The target is an endonuclease from Alphabaculovirus.

Target sequence: MRHQSLYALYIIKTASRQYYTGISKNISQRFRQHQSGRGAKFLRSKTDLQLVYCSQNILCLGCALRVERRLKKRPISFKLKLIDRLINLEQLISFDCERNLCRK

Starting antibody Fv: VH: EVQLVESGGGLVQPGGSLRLSCVASGFTFRKYSMNWVRQAPGKGLEWLSYILPSLGLTYYADSVKGRFTISRDNAKNSMYLQMNSLRAEDTAVYYCVRALDPTNPDSGQDPEESWGQGTLVTVSS VL: DIVMTQSPLSLPVTPGEPASISCRSSQSVVDEGKNQLDWYLQKPGQSPQLLIYLATTRASGVPDRFSGSGSGTDFTLKISRVEAEDVGVYYCMQLKDNDTFGQGTRLEIK

A model of the two together, with the target as the first chain:
């Protein structure tokens, strides 16, 4: 199993204290894209972007998309628990990886 | 205005070590991803390494992974490249780079990509 | 690694004439709907400068005679009328997966 095939979840905080959730196989590069105006439209109008959470690259694409969608539906308090490491992804979102491609 | 000044280049023998510094001014250094790029004499550009402002995240090109270490000291507005086990093919001008950031109006400033003047490293017997 | 291939490697141009530089990537440089492709110019004796980002967007202060086009794996930089100050080496660079440069195209006035 290749590390580059797995996704990580990340959270970006803006100056206005908005929290953007995303997934990427290469979070460092994706954050640089956001910061340089090459990323998400939502973030291009925001200032003081701060990467405040980065998981390990343990999710296959299917699971990463599910986790992203579920986290986006949660109130900010869930995001803050994840950022503060009071919970981890496994405790927050239960999922079954049918292909056993996700790693811990 | 934005300034990036590299230093620490020089002549070193193969297998030796050298530490490059980049001192930044004119912007809020701690908020930016910073990069090292090199150019061997008469050759093209090679992106070597970058370091994010937070979470300790770094990247290294395969050509230098394990031999070079990027670091930053936000209190000193400085970025460093520790180069170990130097080889002749590491001979190059080394540039410090601050990438384009149109979303950060740092002091009402220059969102443009900024490059230092470069510092020459020569690895030779 | 994504390999970036430029052509031509040497481009002599008569002043006032157009110039065109090609850049091809070994795999798509599209990331979340955006072409992660930049163009740089390194003038003689100077540090490189960003000309174009996201394949088509001119950096601040870049004259409008420079334009970028293409998508996916094939990209082109065009100069509508070459001027003497345009002499130098042009690089494409992808930033979808790490950062890799093309080998450069040397533009010269003939």
């Amino acid at each position: 199993m290749r590390h580059q095939s797995l996704y990580a979840l990340y959270i970006i905080k803006t100056a206005s204290r908005q929290y953007y959730t995303g997934i990427s196989k290469n979070i460092s590069q994706r954050f640089r894209q956001h910061q340089s105006g090459r990323g998400a439209k939502f973030l291009r109008s925001k200032t003081d972007l701060q990467l405040v959470y980065c998981s390990q690259n343990i999710l296959c694409l299917g699971c990463a998309l599910r986790v992203e969608r579920r986290l986006k539906k949660r109130p900010i308090s869930f995001k803050l628990k994840l950022i503060d490491r009071l919970i981890n992804l496994e405790q927050l979102i239960s999922f079954d990886c049918e292909r056993n491609l996700c790693r811990k | 205005e934005v300034q990036l000044v590299e230093s620490g280049g020089g002549l070193v023998q193969p297998g030796g070590s050298l530490r490059l510094s980049c001192v930044a001014s004119g912007f809020t250094f701690r908020k930016y991803s910073m990069n090292w790029v090199r150019q061997a004499p008469g050759k093209g550009l090679e992106w070597l390494s970058y370091i994010l402002p937070s979470l300790g995240l770094t990247y290294y090109a395969d050509s230098v992974k394990g031999r070079f270490t990027i670091s930053r000291d936000n209190a000193k507005n400085s970025m460093y490249l520790q180069m170990n086990s130097l080889r002749a093919e590491d001979t190059a001008v080394y540039y410090c780079v601050r990438a384009l950031d149109p979303t950060n109006p740092d002091s009402g400033q220059d969102p443009e990509e900024s490059w230092g003047q470069g510092t020459l490293v020569t690895v030779s017997s | 690694d994504i390999v970036m291939t430029q052509s031509p490697l040497s481009l002599p141009v008569t002043p006032g004439e157009p110039a065109s530089i090609s850049c091809r990537s070994s795999q798509s440089v599209v990331d979340e709907g955006k072409n992660q492709l930049d163009w740089y110019l390194q003038k003689p004796g100077q540090s490189p400068q960003l000309l174009i980002y996201l394949a088509t967007t001119r950096a601040s202060g870049v004259p409008d005679r420079f334009s970028g086009s293409g998508s996916g794996t094939d990209f082109t930089l065009k100069i509508s009328r070459v001027e003497a100050e345009d002499v130098g080496v042009y690089y494409c660079m992808q930033l979808k997966d790490n950062d890799t440069f093309g080998q450069g195209t040397r533009l010269e006035i003939k």

All structures and effects described here are computed, with outcomes judged at the modelled interface rather than measured.

The first mutant carries H:L57E (H: and L: mark the heavy and light chains, each numbered sequentially; unprefixed residues are the target's). In CDR-H2, H:Leu57 only grazes Ser28, Leu51 and Cys54. The mutant is predicted to bind more weakly, and the starting design remains the current lead. No reliable pose emerges, but a carboxylate may be poorly suited to this largely nonpolar patch.

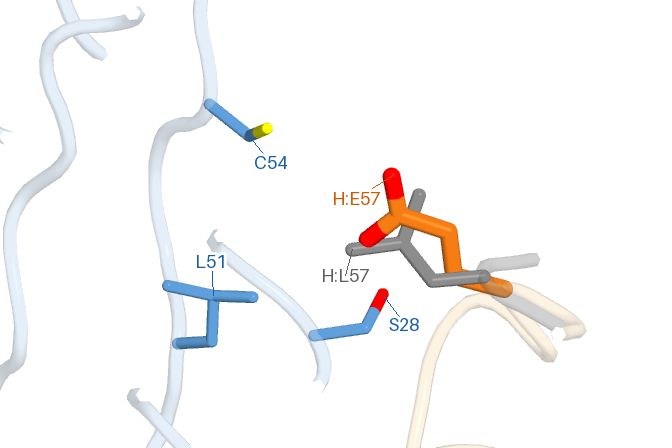
H:L57E overlaid on the earlier pose near Ser28, Leu51 and Cys54, with the old side chain gray, the new one orange and target residues blue. Only one of the repeated predictions is pictured each time, with dashes for its possible hydrogen bonds; the text goes by what most predictions agree on, which may be fewer bonds.

H:L100R replaces a CDR-H3 leucine lying loosely against Gln35, Ser36 and Arg38. Predicted affinity rises sharply, and this mutant becomes the current lead. H:Arg100 hydrogen-bonds to the Ser36 backbone, while H:Pro102 loses its contact with Gly37 and H:Thr103 its bond to the Gln35 backbone. The long side chain and guanidinium donors of arginine probably suit a backbone carbonyl that leucine cannot satisfy.

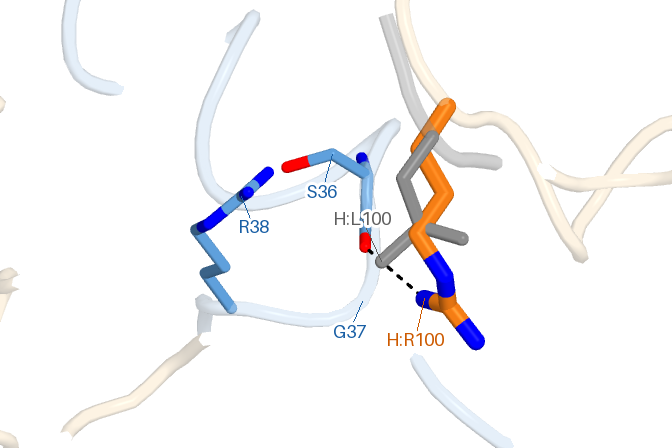
H:L100R beside Ser36, Gly37 and Arg38.

H:L57D is paired with L:D38Y. H:Leu57 now rests against Cys54, and L:Asp38 in CDR-L1 forms a salt bridge with Arg38. The calculation strongly disfavors the pair and leaves the binding mode uncertain. Either a charge beside Cys54 or the loss of the counter-charge to Arg38 could be responsible.

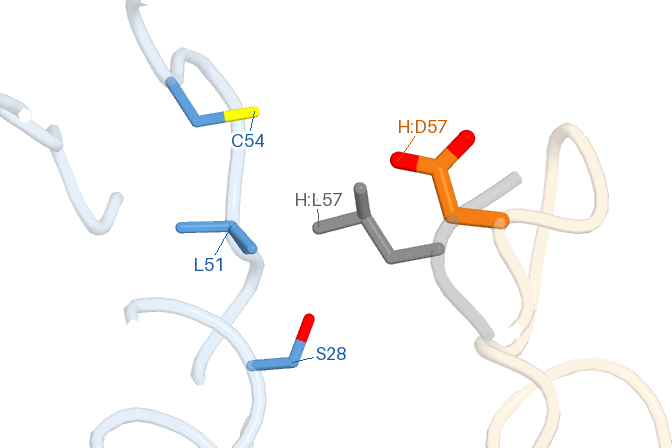
H:L57D overlaid on the earlier pose near Ser28, Leu51 and Cys54.

H:Y50R and H:S54G both alter CDR-H2, where H:Tyr50 lies against Ser28 and Arg32 and hydrogen-bonds to Gln29, and H:Ser54 bonds to the Leu51 backbone. Together they are predicted to be very damaging, with no dependable pose. Arginine would bring a like charge toward Arg32, and glycine has no side chain to offer Leu51.

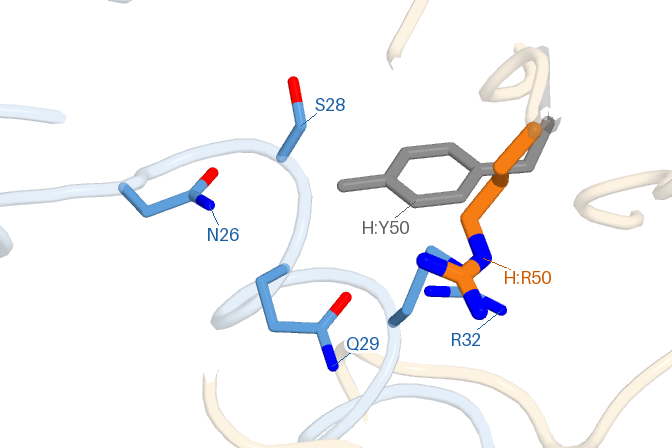
H:Y50R overlaid on the earlier pose near Asn26, Ser28, Gln29 and Arg32.

H:R100N exchanges the arginine bonded to the Ser36 backbone for a neutral amide. Predicted affinity falls steeply. H:Asn100 hardly meets Ser36, suggesting that it is too short to make the bond.

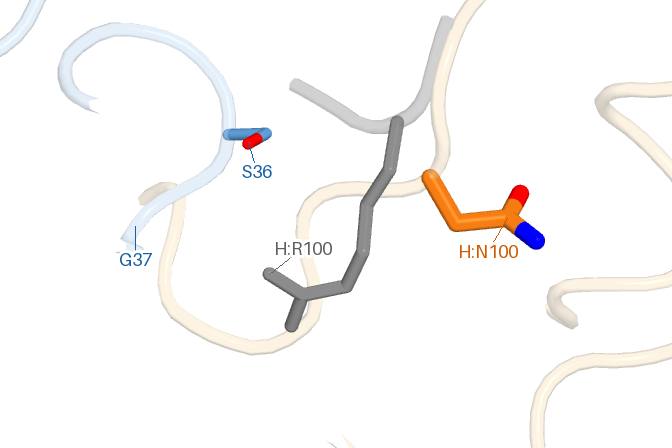
H:R100N beside Ser36 and Gly37.

H:N35L and L:Q36Y replace two amides. H:Asn35 in CDR-H1 hydrogen-bonds to Arg32, while L:Gln36 in CDR-L1 contacts Gln33 and bonds to the Arg38 backbone. The mutant is predicted to bind much more weakly and cannot be placed with confidence. Leucine offers Arg32 no acceptor, and tyrosine may be too bulky for the glutamine's site.

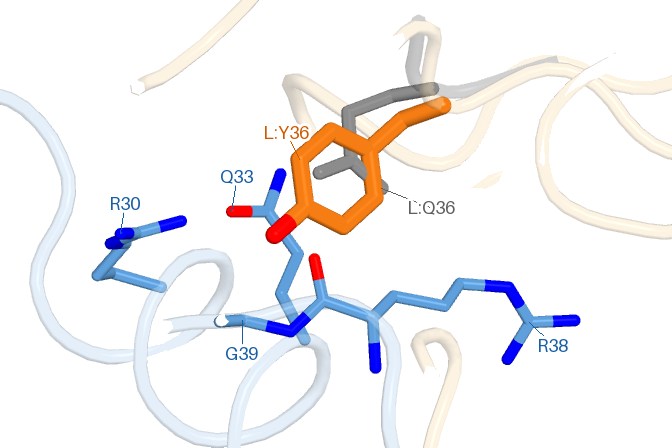
L:Q36Y overlaid on the earlier pose near Arg30, Gln33, Arg38 and Gly39.

H:R100K keeps the positive charge on the residue that bonds to the Ser36 backbone. The mutation is strongly disfavored by the calculation. Although the pose is unresolved, the result implies that charge alone is insufficient and that the reach or geometry of the guanidinium matters.

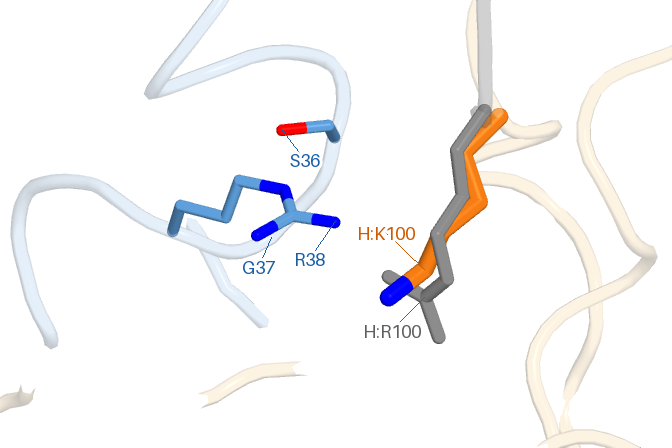
H:R100K beside Ser36, Gly37 and Arg38.

H:R100L restores the original leucine opposite Ser36, alongside L:D99E in CDR-L3, where L:Asp99 hydrogen-bonds to Gln29 and pairs with Arg32. A large loss of affinity is predicted, and no credible pose is found. Removing H:Arg100 could account for this by itself, so the effect of the longer acid is unknown.

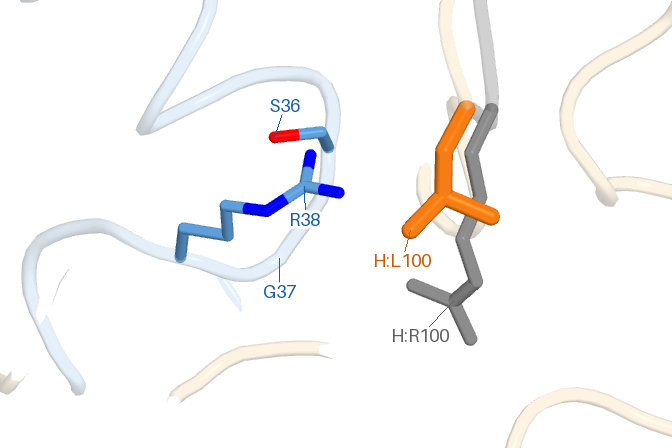
H:R100L beside Ser36, Gly37 and Arg38.

H:Y50L removes the ring contacting Ser28, Gln29 and Arg32, and H:T103S trims a CDR-H3 threonine that touches Leu49 and bonds to Asp48, backbone to backbone. This combination is predicted to be highly damaging. Without a trustworthy pose the cause is unclear, though both mutations reduce packing surface and leucine cannot hydrogen-bond to Gln29 as tyrosine does.

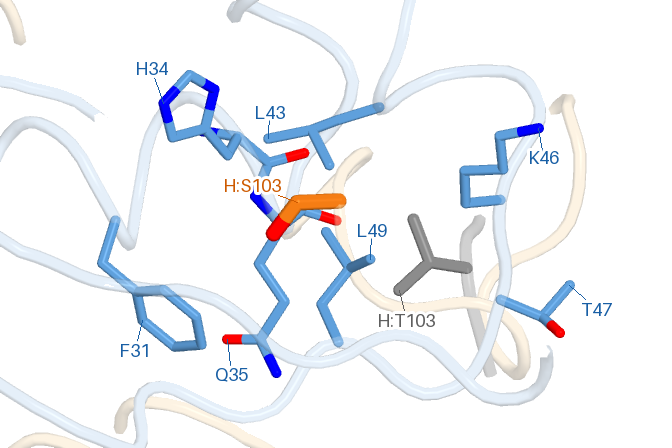
H:T103S overlaid on the earlier pose near Phe31, Gln35, Thr47 and Leu49.

H:L55D changes a CDR-H2 leucine that sits on Leu51 and Tyr53 in a target strand. Predicted binding is far weaker, and the complex is poorly defined. Aspartate would probably shed water on this hydrophobic surface with little in return.

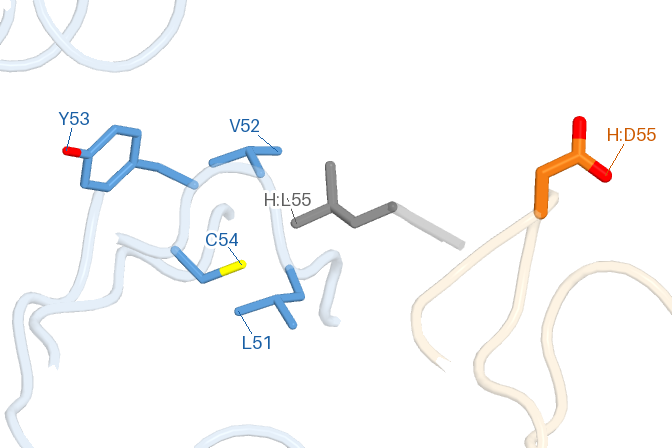
H:L55D overlaid on the earlier pose near Leu51, Val52, Tyr53 and Cys54.

H:R100Y accompanies L:E32S, replacing the arginine bonded to Ser36 and a CDR-L1 glutamate that lies against Arg30 in a salt bridge. The calculation weighs heavily against this mutant and settles on no pose. Tyrosine may fail to reproduce the arginine's bond, and serine cannot balance the charge of Arg30.

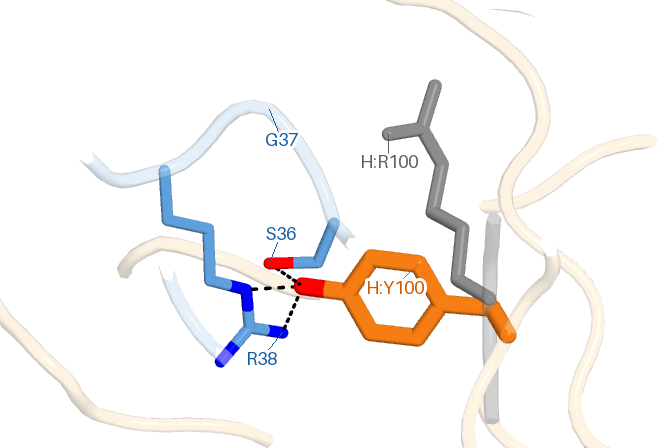
H:R100Y beside Ser36, Gly37 and Arg38.

H:L55F puts an aromatic ring in place of the leucine on Leu51 and Tyr53. It is predicted to be tolerated, with essentially unchanged affinity, and is not carried forward. H:Phe55 covers Val52 and Cys54 as well, so the position appears to need hydrophobic character but to gain nothing from extra size.

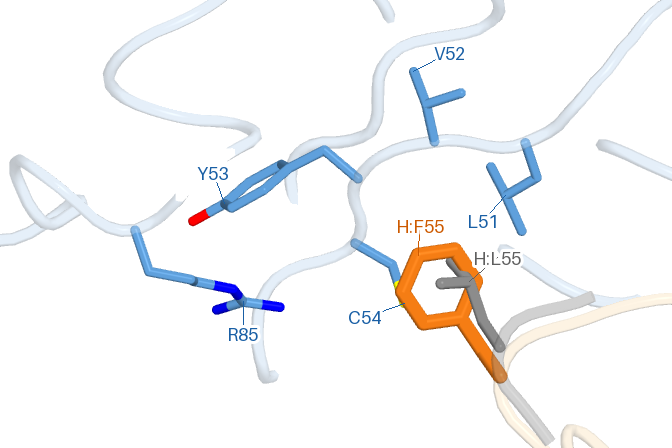
H:L55F beside Leu51, Val52, Tyr53 and Cys54.

H:L52S and H:S54L exchange polar and nonpolar character within CDR-H2. H:Leu52 nestles against Ser28, Phe31 and Arg32, and H:Ser54 bonds to the Leu51 backbone. Predicted affinity drops markedly, with no secure pose. The swap plausibly sacrifices both the packing against the helix and the bond to the strand.

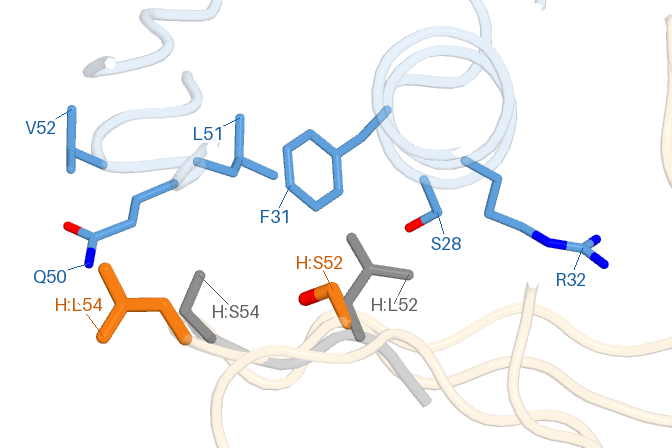
H:L52S and H:S54L near Ser28, Phe31, Arg32 and Leu51.

H:P105Y and L:L54R replace a CDR-H3 proline touching Thr47 and a CDR-L2 leucine lying along Arg38. The pair is predicted to be severely damaging, and its placement is uncertain. The new arginine may repel Arg38, and losing the proline may loosen the loop.

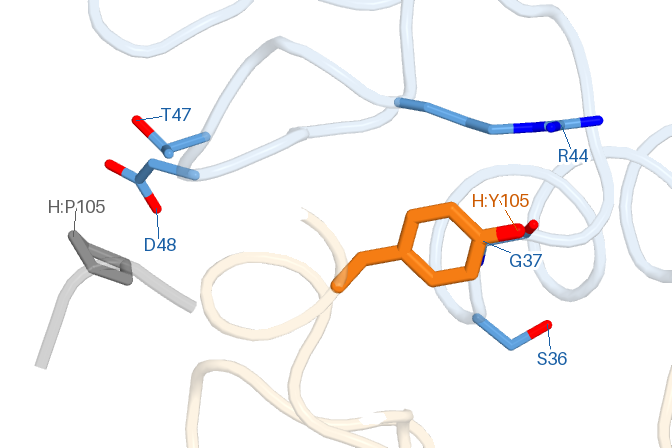
H:P105Y overlaid on the earlier pose near Arg44, Thr47 and Asp48.

H:S54D is combined with L:K34L. H:Ser54 bonds to the Leu51 backbone, while L:Lys34 in CDR-L1 presses against the like-charged Arg44. The mutant is predicted to bind more tightly and becomes the current lead. H:Asp54 keeps the backbone bond and adds packing against Gln50 and Leu51, L:Leu34 touches Gly39, and H:Leu55 gains contact with Cys54. Relief of repulsion and closer packing are both plausible contributors, and their effects cannot be separated.

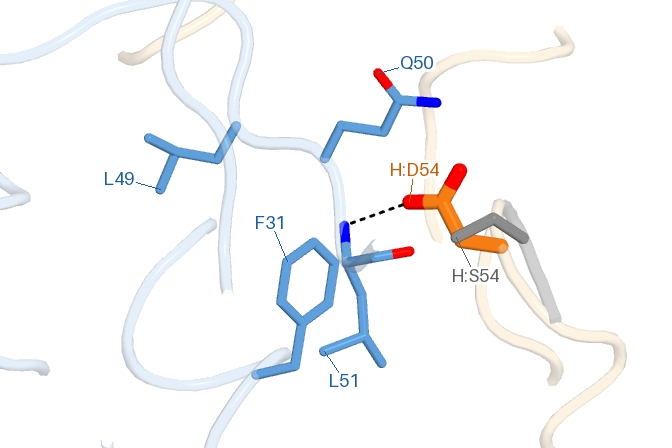
H:S54D beside Phe31, Leu49, Gln50 and Leu51.

H:A99D alters a CDR-H3 alanine with no persistent target contact, and L:D31E lengthens a CDR-L1 aspartate hydrogen-bonded to Gln33. The pair is predicted to be advantageous, and both mutations enter the current lead. H:Asp99 forms a salt bridge with Arg32, while L:Glu31 trades the Gln33 bond for contact with Arg30. Together they probably complement the basic helix better, though neither is tested alone.

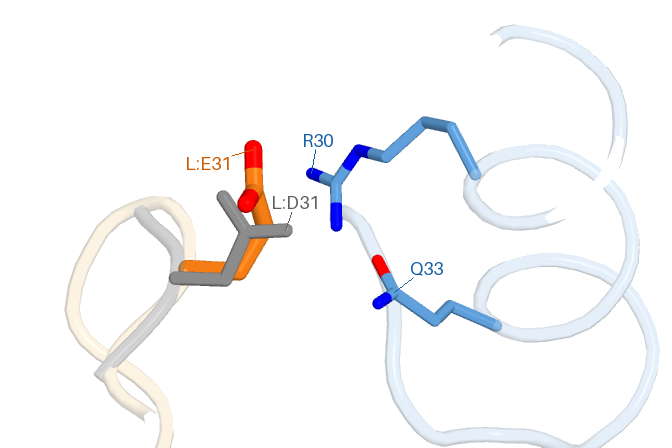
L:D31E beside Arg30 and Gln33.

H:S33Y and L:Q36H introduce rings at a CDR-H1 serine bonded to Gln35 and at the glutamine contacting Gln33 and the Arg38 backbone. The mutant is predicted to bind far more weakly. The pose shifts, with H:Tyr33 bonding to the Ser28 backbone and lying against Ser28, Phe31 and Arg32, and L:His36 touching Gln33 and Arg38 without the backbone bond. H:Leu52 loses Phe31 and Arg32, and H:Lys31 loses its backbone bond to Gln35, so the added bulk seems to displace established contacts.

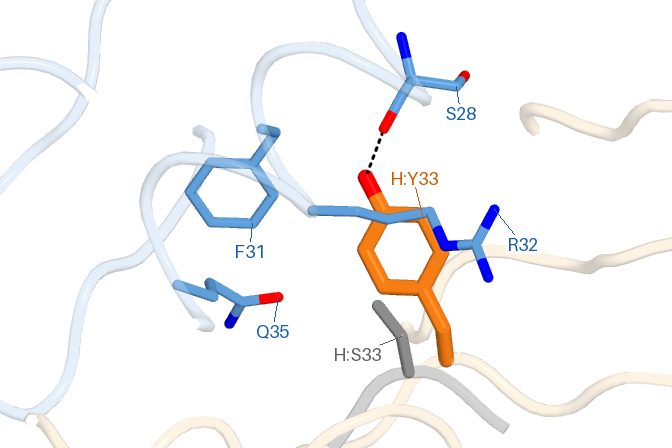
H:S33Y beside Ser28, Phe31, Arg32 and Gln35.

The best design overall carries H:S54D, H:A99D, H:L100R, L:D31E and L:K34L. It has a confidently modelled interface and is predicted to bind far more tightly than the starting antibody.

Final sequence: VH: EVQLVESGGGLVQPGGSLRLSCVASGFTFRKYSMNWVRQAPGKGLEWLSYILPDLGLTYYADSVKGRFTISRDNAKNSMYLQMNSLRAEDTAVYYCVRDRDPTNPDSGQDPEESWGQGTLVTVSS VL: DIVMTQSPLSLPVTPGEPASISCRSSQSVVEEGLNQLDWYLQKPGQSPQLLIYLATTRASGVPDRFSGSGSGTDFTLKISRVEAEDVGVYYCMQLKDNDTFGQGTRLEIK

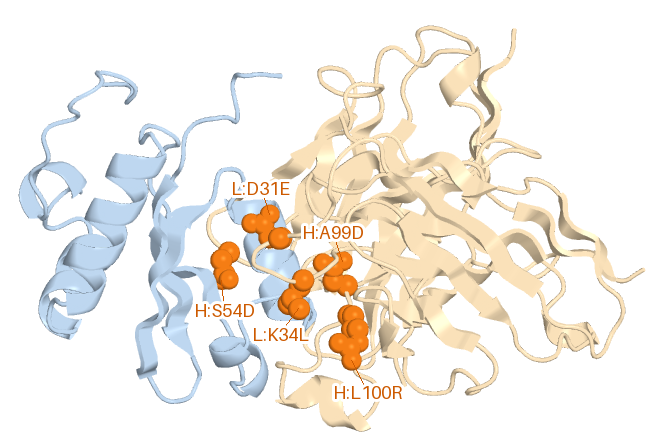
The final complex, with the target pale blue, the antibody pale orange and the mutated side chains as orange spheres.

For this target, the predictions favor acidic side chains facing its arginines: H:Asp99 and L:Asp99 at Arg32, L:Glu31 and L:Glu32 at Arg30, and L:Asp38 at Arg38. The clearest single preference is for H:Arg100 at the Ser36 backbone, where leucine, asparagine and lysine all fall well short. The Leu51 to Cys54 strand favors hydrophobic partners at H:55 and H:57, with a small hydrogen-bonding residue at H:54.

Evidence from paired mutations, which is less specific, supports keeping H:Tyr50 and H:Leu52 against the helix and retaining the compact polar contacts of H:Ser33, H:Asn35 and L:Gln36. The calculations argue against acids on the hydrophobic strand surface and, more tentatively, against positive charges near Arg32, Arg38 or Arg44 and rings that crowd out existing hydrogen bonds.